# Minibinder variants against Fagaceae polygalacturonase

The target is polygalacturonase from Fagaceae (the stretch used may be a single domain), a member of an enzyme family that cuts pectin in plant cell walls. The binder is a 91-residue minibinder.

Target sequence: MAFFPSRTASDIHFENIIMNNVSNPILIDQGYCPNSQCSNQSPSKVKISNVSFKNIKGTSSTKEAVKLICSNGVPCQQVVVADIDLVYKGAGGSATSTSVNVKPTVSGKQNPPACTPKQ

Starting binder sequence: LSYAEVTVYISIKVGASALTVYAYDLDKNGNKTDKVVAKVTFDKDDDDKKSLTIKASDKDNKVANGSVVIEFVDDDDGKVLDWFIVKLAAN

Backbone model:
């Protein structure tokens, strides 16, 4: 059964940002239920589109510097990740990138390296 | 600026009840607080696109830990219809 999504969030732009020891500096999360109070355990059904993360640099306090968790069935669309240079100073200094249900368009510098999307 | 100002454009076809989109401040553990840092309301029967602007360093609507949850709430019964989390940012 196919459903037309009735809610969208779009045109969201994070550009030219310096991060100083920031937790999850690049974050979209449609799977997390704050306070565990969601009576519906389904992921978010909001269609997220036309999102950019461009020219973002500095330091991350978490190893996952890029975390894009989109909903199954309503994947994020038109997501751009360009010129990212985020350093994790903890053990090993190796930041990571996670993408779920999204295929971002990746260009320019990528630290952490861009991740191959998974379901 | 060491801070991001984020505008989120919300498009909704609203039914018989008005709907408010809230941005709630999250604490350092990622839990929702009672602090609304931005909101926008759609009237019943709206089919519209509106903006929700969040300024992390705005003195009245400061985002303490850099993340918010965006909730879509039915104004008649207070039911949270949908949500997502976004990081705003900045140091």
């Amino acid at each position: 059964m196919a459903f037309f999504p009735s809610r969208t969030a779009s045109d969201i732009h994070f550009e030219n940002i310096i991060m100083n020891n920031v937790s999850n500096p690049i974050l979209i999360d449609q799977g997390y239920c704050p306070n565990s109070q969601c009576s519906n355990q389904s992921p978010s059904k909001v269609k997220i589109s036309n999102v950019s993360f461009k020219n973002i640099k500095g330091t991350s306090s978490t190893k996952e510097a890029v975390k894009l968790i989109c909903s199954n069935g309503v994947p994020c669309q038109q997501v751009v990740v360009a010129d990212i240079d985020l350093v994790y100073k903890g053990a090993g200094g190796s930041a990571t990138s996670t993408s779920v249900n999204v295929k971002p368009t990746v260009s320019g510098k990528q630290n952490p390296p861009a991740c191959t999307p998974k379901q | 600026l060491s801070y991001a100002e984020v505008t989120v454009y919300i498009s909704i076809k609203v039914g018989a009840s008005a709907l408010t989109v809230y941005a709630y401040d999250l604490d350092k553990n990622g839990n929702k607080t009672d602090k609304v840092v931005a909101k926008v309301t759609f009237d019943k029967d709206d089919d519209d696109k509106k903006s929700l602007t969040i300024k992390a360093s705005d003195k009245d609507n400061k985002v303490a830990n850099g993340s918010v949850v965006i909730e879509f709430v039915d104004d008649d019964d207070g039911k949270v219809l949908d949500w997502f989390i976004v990081k705003l940012a900045a140091n």

Both the structures and the effects on binding described here come from computation, and no experiment has yet tested them.

## The site

In the starting model, two binder strands do most of the work. Strand 1 runs along the target's Thr8 to Phe14 stretch: Tyr9 and Ser11 pair backbone to backbone with target Ser10 and Thr8, while Val6, Val8 and Ile10 rest on Phe14, Ile12 and Ala9. Strand 6, residues 81 to 87, pairs with target Leu27 and Asp29 and reaches the loops around Cys38 and Ser44 to Val46. Each variant below is built on the running best, and its swaps are carried forward only if it is predicted to bind better.

## p.Tyr9Leu + p.Gly30Asp + p.Asp82Tyr + p.Phe84Tyr

Binder Tyr9 lies against target Asp11 and pairs with Ser10. Gly30, in a loop, just reaches Tyr32 and Pro34. On strand 6, Asp82 forms a salt bridge with Arg7 and hydrogen bonds with Ser44 and the backbone of Lys45 and Val46, and Phe84 covers Ala9, Val46 and Ile48.

What these four swaps do to binding is, by prediction, weaken it greatly. The model finds no dependable placement, so there are no new contacts to read. One likely factor is that Tyr82 has no negative charge to offer Arg7.

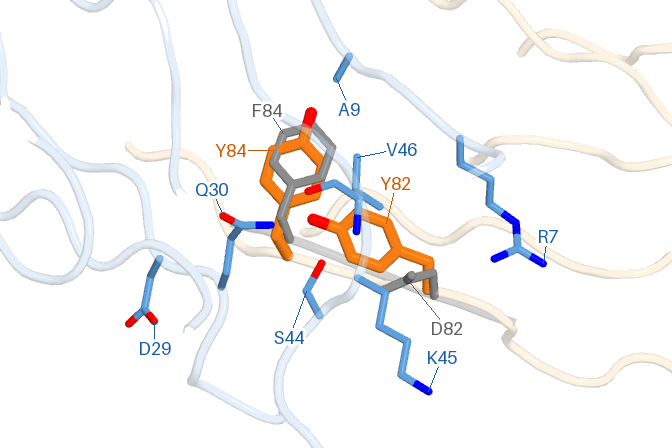
Close-up of p.Asp82Tyr and p.Phe84Tyr laid onto the earlier design's pose, with the old side chains gray, the new ones orange and target residues including Arg7, Ser44 and Val46 blue. Dashes in these pictures mark polar contacts in a single prediction; the text goes by what most predictions agree on, which may be fewer bonds.

## p.Ile10Val + p.Thr33Lys + p.Asp82Ala + p.Ile85Asp

Ile10 packs against target Ala9, and Thr33 has no lasting contact. Asp82 holds Arg7, Ser44 and the Lys45–Val46 backbone. Ile85 packs on Leu27 and Asp29 and pairs with the backbone of Asp29.

If this binder is edited by these swaps, it is predicted to bind the target far less strongly. Again the complex has no trustworthy pose. Ala82 can neither carry a charge nor hydrogen bond through its side chain, which may contribute.

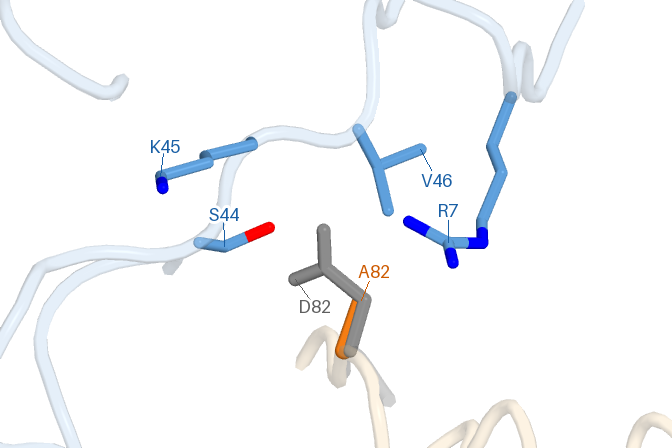
Close-up of p.Asp82Ala laid onto the earlier design's pose, with target Arg7, Ser44, Lys45 and Val46.

## p.Ser2Asn + p.Tyr9Thr + p.Lys62Pro + p.Val86Ile

Ser2 sits in a loop near target Ile18, and Lys62 is in a loop that touches nothing steadily. Tyr9 packs on Asp11 and pairs with Ser10. Val86, on strand 6, packs on Phe14.

According to the prediction, this set makes the binder better at holding the target, and all four swaps join the running best. Thr9 keeps the Ser10 pairing and adds a hydrogen bond to Asp11, while Lys49 loses its salt bridge to that same Asp11. Leu26 now packs on Pro34. A small hydroxyl side chain plausibly suits the acidic Asp11, but the four swaps share the credit.

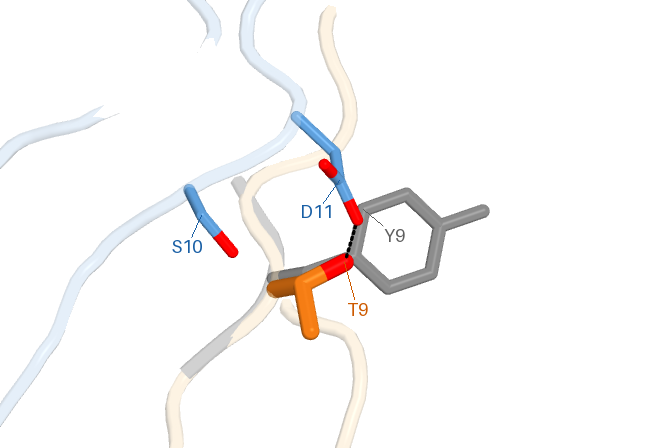
Close-up of p.Tyr9Thr with target Ser10 and Asp11.

## p.Ile12Ala + p.Trp83Arg + p.Ile85Glu + p.Asn91Asp

Ile12 packs on target Arg7. Trp83 spreads over Gln30 to Cys33, Cys38 and Ser44, with a backbone hydrogen bond to Ser44. Ile85 packs on Leu27, Asp29 and Pro34 and pairs with Asp29. Asn91, at the chain end, is free.

With these swaps, the binder likely ranks alongside the running best, which stays unchanged. Arg83 keeps only Tyr32. Glu85 retains the backbone pairing despite sitting near the like-charged Asp29. Leu26, Gly30 and Lys32 all gain contacts with Tyr32, which may offset the losses.

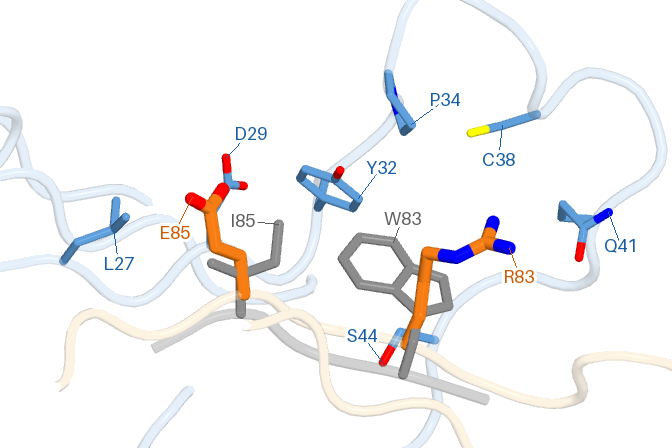
Close-up of p.Trp83Arg and p.Ile85Glu with target residues including Leu27, Asp29, Tyr32 and Ser44.

## p.Val69Thr + p.Phe84Glu + p.Asn91Ser

Val69, on strand 5, packs on target Pro34. Phe84 covers Ala9, Val46 and Ile48, and Asn91 makes no steady contact.

As long as these swaps are included, the binder is expected to underperform the running best by a wide margin. The predicted pose is too uncertain to interpret. A charged Glu84 is probably a poor match for the nonpolar patch that Phe84 covers.

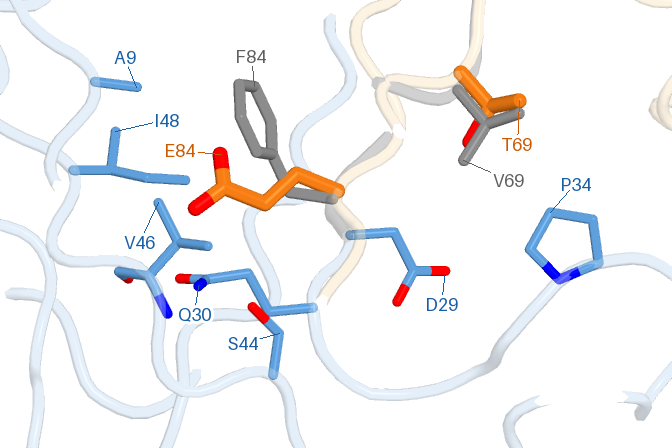
Close-up of p.Phe84Glu and p.Val69Thr laid onto the earlier design's pose, with target residues including Ala9, Pro34, Val46 and Ile48.

## p.Trp83Arg + p.Phe84Pro + p.Ile86Val

Three strand 6 positions change together. Trp83 covers the Gln30 to Cys33 loop, Cys38 and Ser44; Phe84 sits on Ala9, Val46 and Ile48; Ile86 lightly meets Phe14 and Leu27.

The likely effect of this set is that binding gets much weaker. No reliable arrangement emerges. Proline fits poorly inside a β-strand, so Pro84 is a reasonable suspect, though the variant does not isolate it.

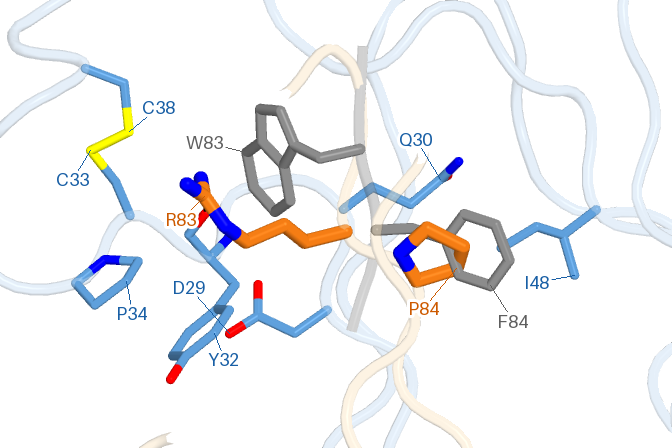
Close-up of p.Trp83Arg and p.Phe84Pro with target residues including Gln30, Tyr32, Cys38 and Ile48.

## p.Asn31Ile + p.Trp83Ile + p.Lys87Tyr

Asn31 packs on target Asn35, and Trp83 has its broad contact with the Tyr32 loop. Lys87 hydrogen bonds through its side chain to the backbone of Ser23, packs on Pro25 and Leu27, and pairs with Leu27.

What these swaps do to binding is, by prediction, leave it about as it is, and they are not carried forward. Ile83 touches Tyr32 and Gln41. Tyr87 loses the Ser23 bond but packs on Met19, Val22, Pro25 and Leu27, and strand 1 shifts along the target. The broad aromatic ring at 87 may compensate for the lost bond.

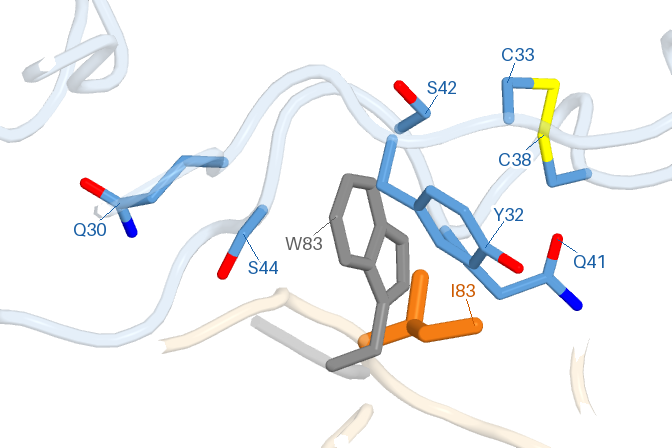
Close-up of p.Trp83Ile with target residues including Gln30, Tyr32, Cys38 and Gln41.

## p.Leu19Ile + p.Leu26Val + p.Phe84Ala + p.Leu88Met

On strand 2, Leu19 grazes target Arg7 and Leu26 packs on Pro34. Phe84 covers Ala9, Val46 and Ile48, and Leu88 lightly meets Phe14.

If this binder is edited by these swaps, it is predicted to bind far less strongly. Ala84 only skims Ser44 and Ile48, Val26 loses Pro34, and Lys13 no longer pairs with Ser6. Alanine is probably too small to cover the patch under Phe84.

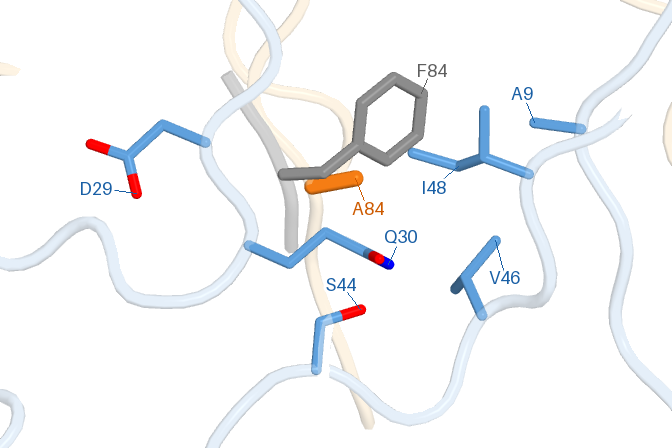
Close-up of p.Phe84Ala with target residues including Ala9, Ser44, Val46 and Ile48.

## p.Leu81Ile + p.Trp83Leu + p.Phe84Trp + p.Lys87Tyr

Leu81 packs on target Arg7. Trp83, Phe84 and Lys87 have the contacts already described: the Tyr32 loop, the Ala9–Val46–Ile48 patch, and Ser23 with Pro25 and Leu27.

According to the prediction, this set makes the binder worse at holding the target. Trp84 keeps every Phe84 contact and adds Gln30. Leu83 is left with Tyr32 and Pro34, Ile81 barely meets Arg7, and Tyr87 gives up the Ser23 bond. The contacts do not show which swap is responsible.

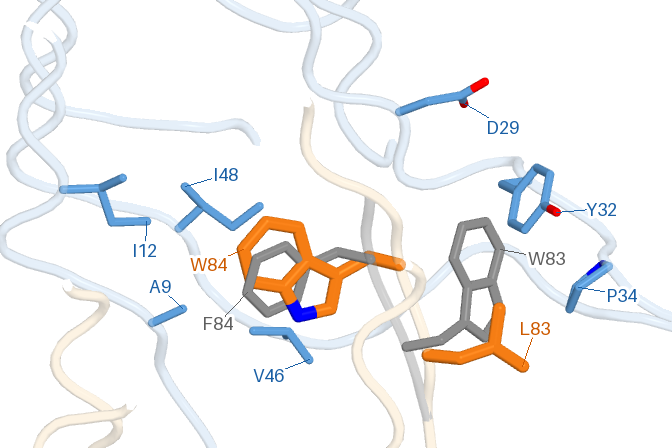
Close-up of p.Trp83Leu and p.Phe84Trp with target residues including Ala9, Tyr32, Pro34, Val46 and Ile48.

## p.Lys32Tyr + p.Asp82Thr + p.Ala90Tyr

Lys32 lies near target Pro34 and Asn35, and Ala90 near Ile17, Ile18 and Met19. Asp82 still bridges Arg7 and hydrogen bonds with Ser44 and the Lys45 backbone.

With these swaps, the binder likely ranks far below the running best. The model cannot place it with confidence. Thr82 is polar but uncharged, so it cannot replace the salt bridge to Arg7, a possible part of the loss.

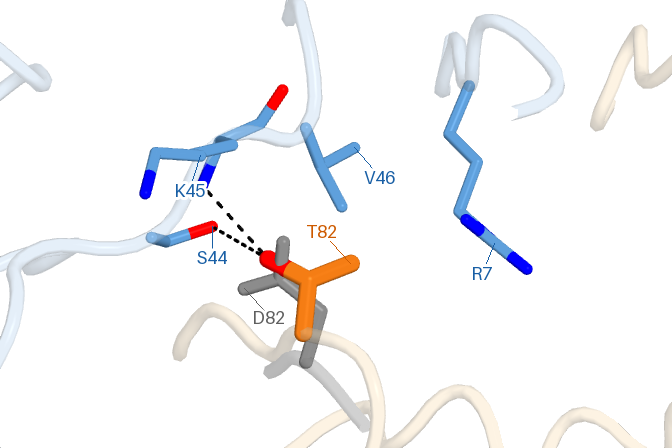
Close-up of p.Asp82Thr with target Arg7, Ser44, Lys45 and Val46.

## p.Ile10Thr + p.Ile12Asn + p.Lys13Arg + p.Ile85Glu

Ile10 packs on target Ala9 and Ile12 on Arg7. Lys13 pairs backbone to backbone with Ser6. Ile85 packs on Leu27, Asp29 and Pro34 and pairs with Asp29.

As long as these swaps are included, the binder is expected to underperform the running best. The pose shifts: Thr10 leaves Ala9, Arg13 loses Ser6, and Thr9 no longer pairs with Ser10. Asn12 gains a hydrogen bond to the backbone of Phe4. Polar Thr10 is probably a weaker partner for Ala9 than Ile10.

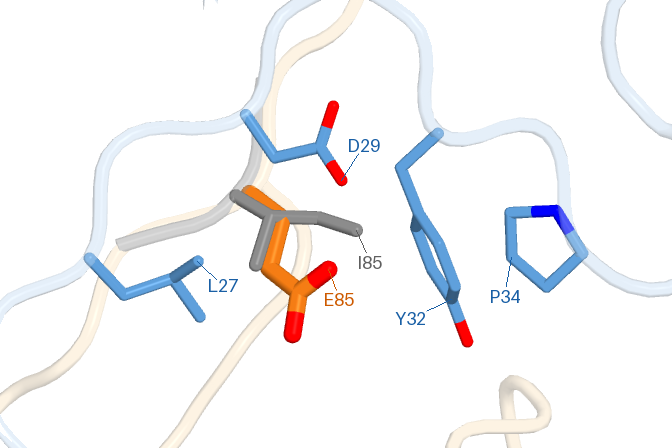
Close-up of p.Ile85Glu with target Leu27, Asp29, Tyr32 and Pro34.

## p.Gly30Thr + p.Val69Ser + p.Asp82Glu + p.Leu88Lys

Gly30 grazes target Pro34, Val69 packs on it, and Leu88 grazes Phe14. Asp82 holds Arg7, Ser44 and the Lys45 backbone.

The likely effect of this set is that binding gets much weaker. Thr30 gains Tyr32, but Ser69 only brushes Pro34 and Lys88 touches nothing. Glu82 keeps the salt bridge yet loses Ser44, and the pose shifts. Glutamate has the same charge as aspartate but is longer, which may spoil the fit beside Ser44.

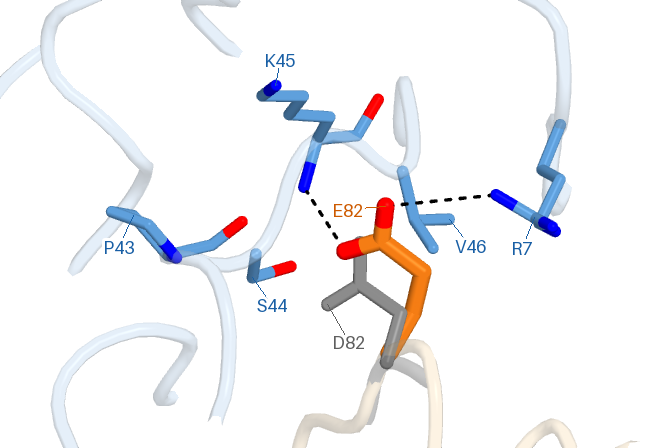
Close-up of p.Asp82Glu with target residues including Arg7, Ser44, Lys45 and Val46.

## p.Ser11Tyr + p.Phe84His + p.Asn91Gln

Ser11, on strand 1, pairs with the backbone of target Thr8. Phe84 covers Ala9, Val46 and Ile48, and Asn91 is free.

What these swaps do to binding is, by prediction, weaken it greatly. The pose is not trustworthy. Histidine keeps an aromatic ring but is more polar than phenylalanine, so it may suit the nonpolar patch less well.

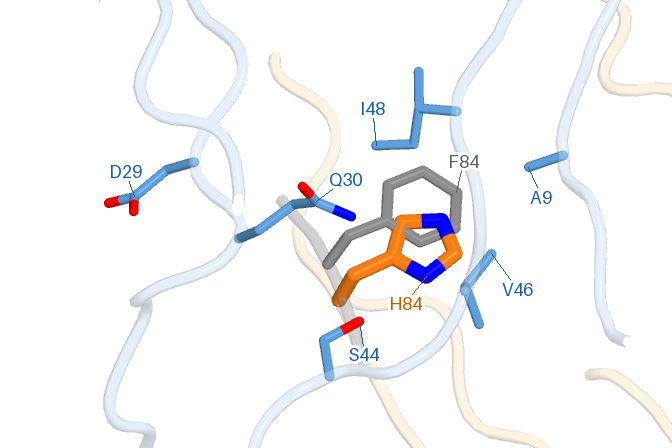
Close-up of p.Phe84His with target residues including Ala9, Ser44, Val46 and Ile48.

## p.Asp82Leu + p.Trp83Arg + p.Phe84Met + p.Lys87Pro

Four strand 6 positions change at once: Asp82 at Arg7 and Ser44, Trp83 over the Tyr32 loop, Phe84 on its nonpolar patch, and Lys87 at Ser23, Pro25 and Leu27.

If this binder is edited by these swaps, it is predicted to bind far less strongly. It adopts a different pose, with Leu82 on Phe14 and Ile28, Arg83 pairing with Leu27, Met84 among Phe14, Met19, Ile26 and Phe53, and Pro87 on Ile17. Leu82 cannot form the salt bridge to Arg7, which may help undo the original arrangement.

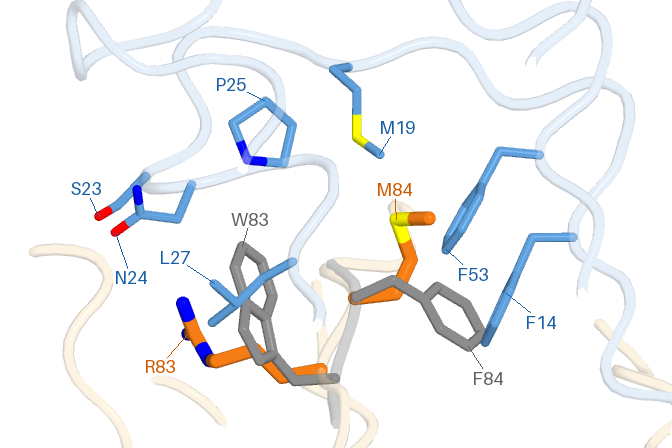
Close-up of p.Trp83Arg and p.Phe84Met, with the old binder laid onto the new pose and target residues including Phe14, Met19, Leu27 and Phe53.

## p.Lys13Leu + p.Val63Leu + p.Leu88Ile

Lys13 pairs with the backbone of target Ser6, its side chain making no steady contact. Val63, in a loop, is away from the target, and Leu88 lightly meets Phe14.

According to the prediction, this set makes the binder far better at holding the target, and all three swaps join the running best. Leu13 keeps the pairing and now packs on Ser6. Ser11 gains a hydrogen bond to Thr8, and Asn65 gains one to Ser23. Leu63 remains free and Ile88 still only grazes Phe14. These modest gains do not fully explain so large a change, nor show which swap matters most.

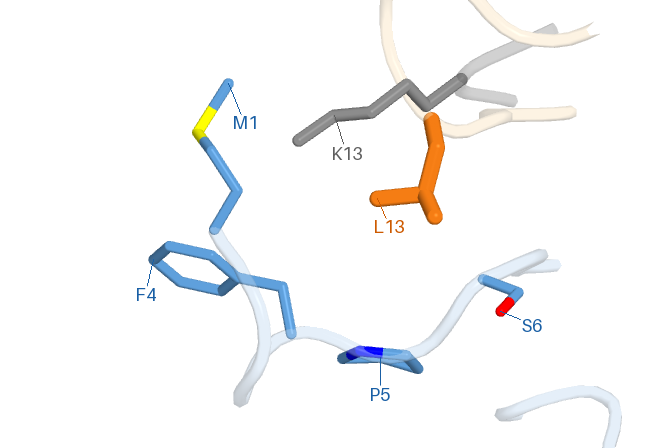
Close-up of p.Lys13Leu with target Met1, Phe4, Pro5 and Ser6.

## p.Leu1Phe + p.Tyr3Thr + p.Phe72Asp + p.Ile88Leu

Leu1 brushes target Asn16, Ile17 and Ile18, and Tyr3 has no steady contact. Phe72, on strand 5, packs on Arg7 and Val46. Ile88 grazes Phe14.

With these swaps, the binder likely ranks far below the running best. Asp72 gains a salt bridge with Arg7 but leaves Val46, Phe1 loses its contacts, and Leu88 packs on Phe14. Thr9 and Ser11 lose their side-chain hydrogen bonds to Asp11 and Thr8. Swapping a nonpolar ring for a charge probably costs more at Val46 than it earns at Arg7.

## p.Leu1Ala + p.Asp82Glu + p.Lys87Glu

Leu1 brushes target Asn16 to Ile18. In this running best, Asp82 no longer bridges Arg7; it hydrogen bonds with Ser44 and the backbone of Lys45 and Val46, and packs on Gln41. Lys87 bonds to the Ser23 backbone and packs on Pro25 and Leu27.

As long as these swaps are included, the binder is expected to underperform the running best. Glu82 regains the Arg7 salt bridge but loses Ser44, Glu87 loses Ser23, and Ala1 touches nothing. Strand 1 also shifts. The longer Glu82 again seems to trade Ser44 for Arg7, though the blame is shared.

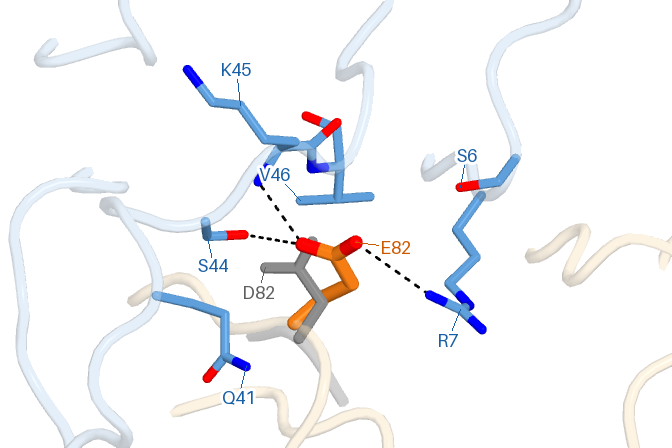
Close-up of p.Asp82Glu with target residues including Arg7, Gln41, Ser44 and Lys45.

## p.Phe84Ile + p.Ile85Asn + p.Ala90Val

Phe84 covers target Ala9, Val46 and Ile48. Ile85 packs on Asp29 and Pro34 and pairs with Asp29. Ala90 packs on Met19.

The likely effect of this set is that binding gets much weaker. Ile84 keeps Val46 and Ile48 but loses Ala9, Asn85 keeps its pairing but loses Pro34, and Val90 adds Ile17. Hydrogen bonds from Ser11, Lys32 and Asn65 disappear. Isoleucine is nonpolar but lacks the aromatic ring, so it may cover the patch less fully.

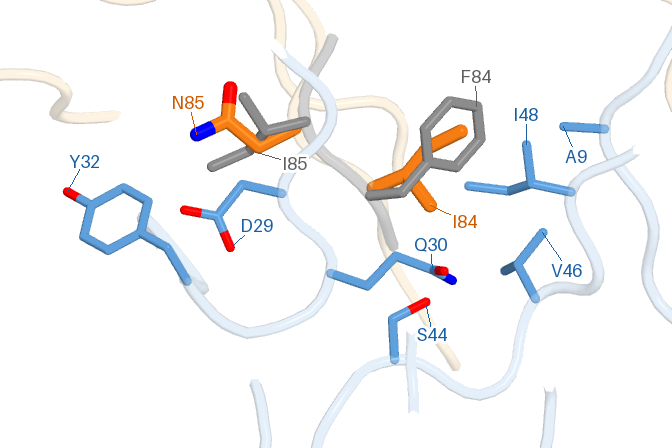
Close-up of p.Phe84Ile and p.Ile85Asn with target residues including Ala9, Asp29, Val46 and Ile48.

## p.Ile10Thr + p.Ser11Asp + p.Lys87Glu

Ile10 packs on target Ala9. Ser11 pairs with the Thr8 backbone and adds a second hydrogen bond to Thr8. Lys87 bonds to the Ser23 backbone and packs on Pro25 and Leu27.

What these swaps do to binding is, by prediction, weaken it greatly. Thr10 leaves Ala9, Asp11 loses both bonds to Thr8, and Thr9 loses its pairing with Ser10. Glu87 keeps its packing but not the Ser23 bond. The lost hydrogen bonding along strand 1 is the likeliest reason.

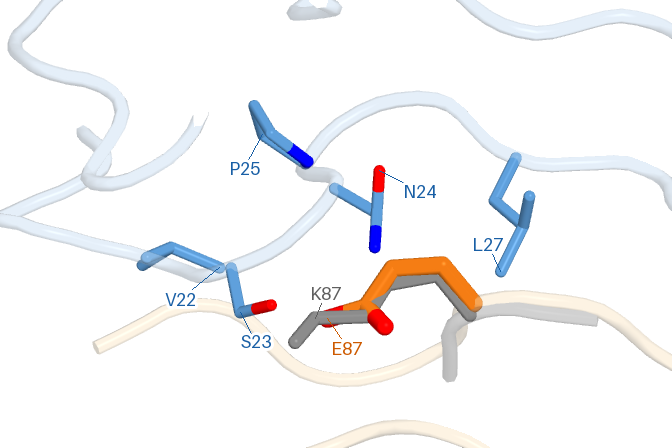
Close-up of p.Lys87Glu with target residues including Ser23, Asn24, Pro25 and Leu27.

## The overall best

The overall best carries p.Ser2Asn + p.Tyr9Thr + p.Lys13Leu + p.Lys62Pro + p.Val63Leu + p.Val86Ile + p.Leu88Ile, and is predicted to bind far better than the starting design.

Final binder sequence: LNYAEVTVTISILVGASALTVYAYDLDKNGNKTDKVVAKVTFDKDDDDKKSLTIKASDKDNPLANGSVVIEFVDDDDGKVLDWFIIKIAAN

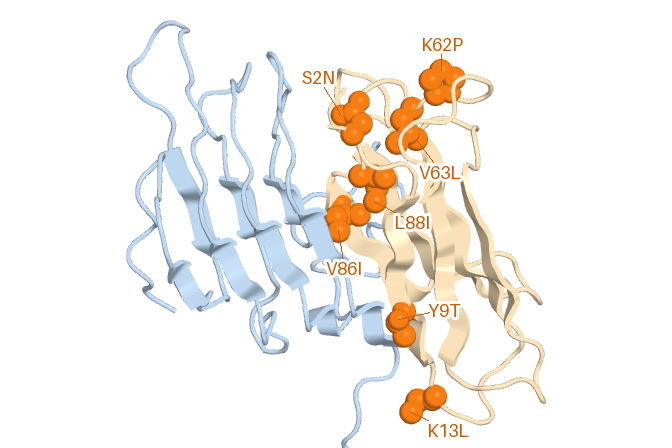
The whole final complex, with the target pale blue, the binder pale orange and the side chains that differ from the start shown as orange spheres.

## What this target wants from a binder

The predictions favor two well-paired edge strands. On strand 1, position 9 does well with a small hydroxyl side chain beside target Asp11, position 10 with a nonpolar one against Ala9, and position 11 with serine at Thr8. Leucine at 13 belongs to the most improved set, whereas arginine there appears in a weaker one; neither is tested alone.

On strand 6, position 84 asks for phenylalanine over Ala9, Val46 and Ile48. Every replacement tried comes out weaker, whether polar, charged, small or even the larger tryptophan, though always alongside other swaps. Position 82 favors aspartate, whose short acidic side chain reaches Ser44 and the Lys45–Val46 backbone; even glutamate appears only in weaker variants. Phenylalanine at 72 also looks worth keeping, as nonpolar cover for Val46.

Other positions seem more forgiving. Arginine or isoleucine at 83, glutamate at 85 and tyrosine at 87 each appear in a variant that matches the running best, but also, except for isoleucine, in weaker ones. Lysine at 87 remains the safer choice for its bond to the Ser23 backbone. What the predictions advise against is putting charge or proline into the nonpolar patch, disturbing strand 1's pairing, or changing several strand 6 contacts at once.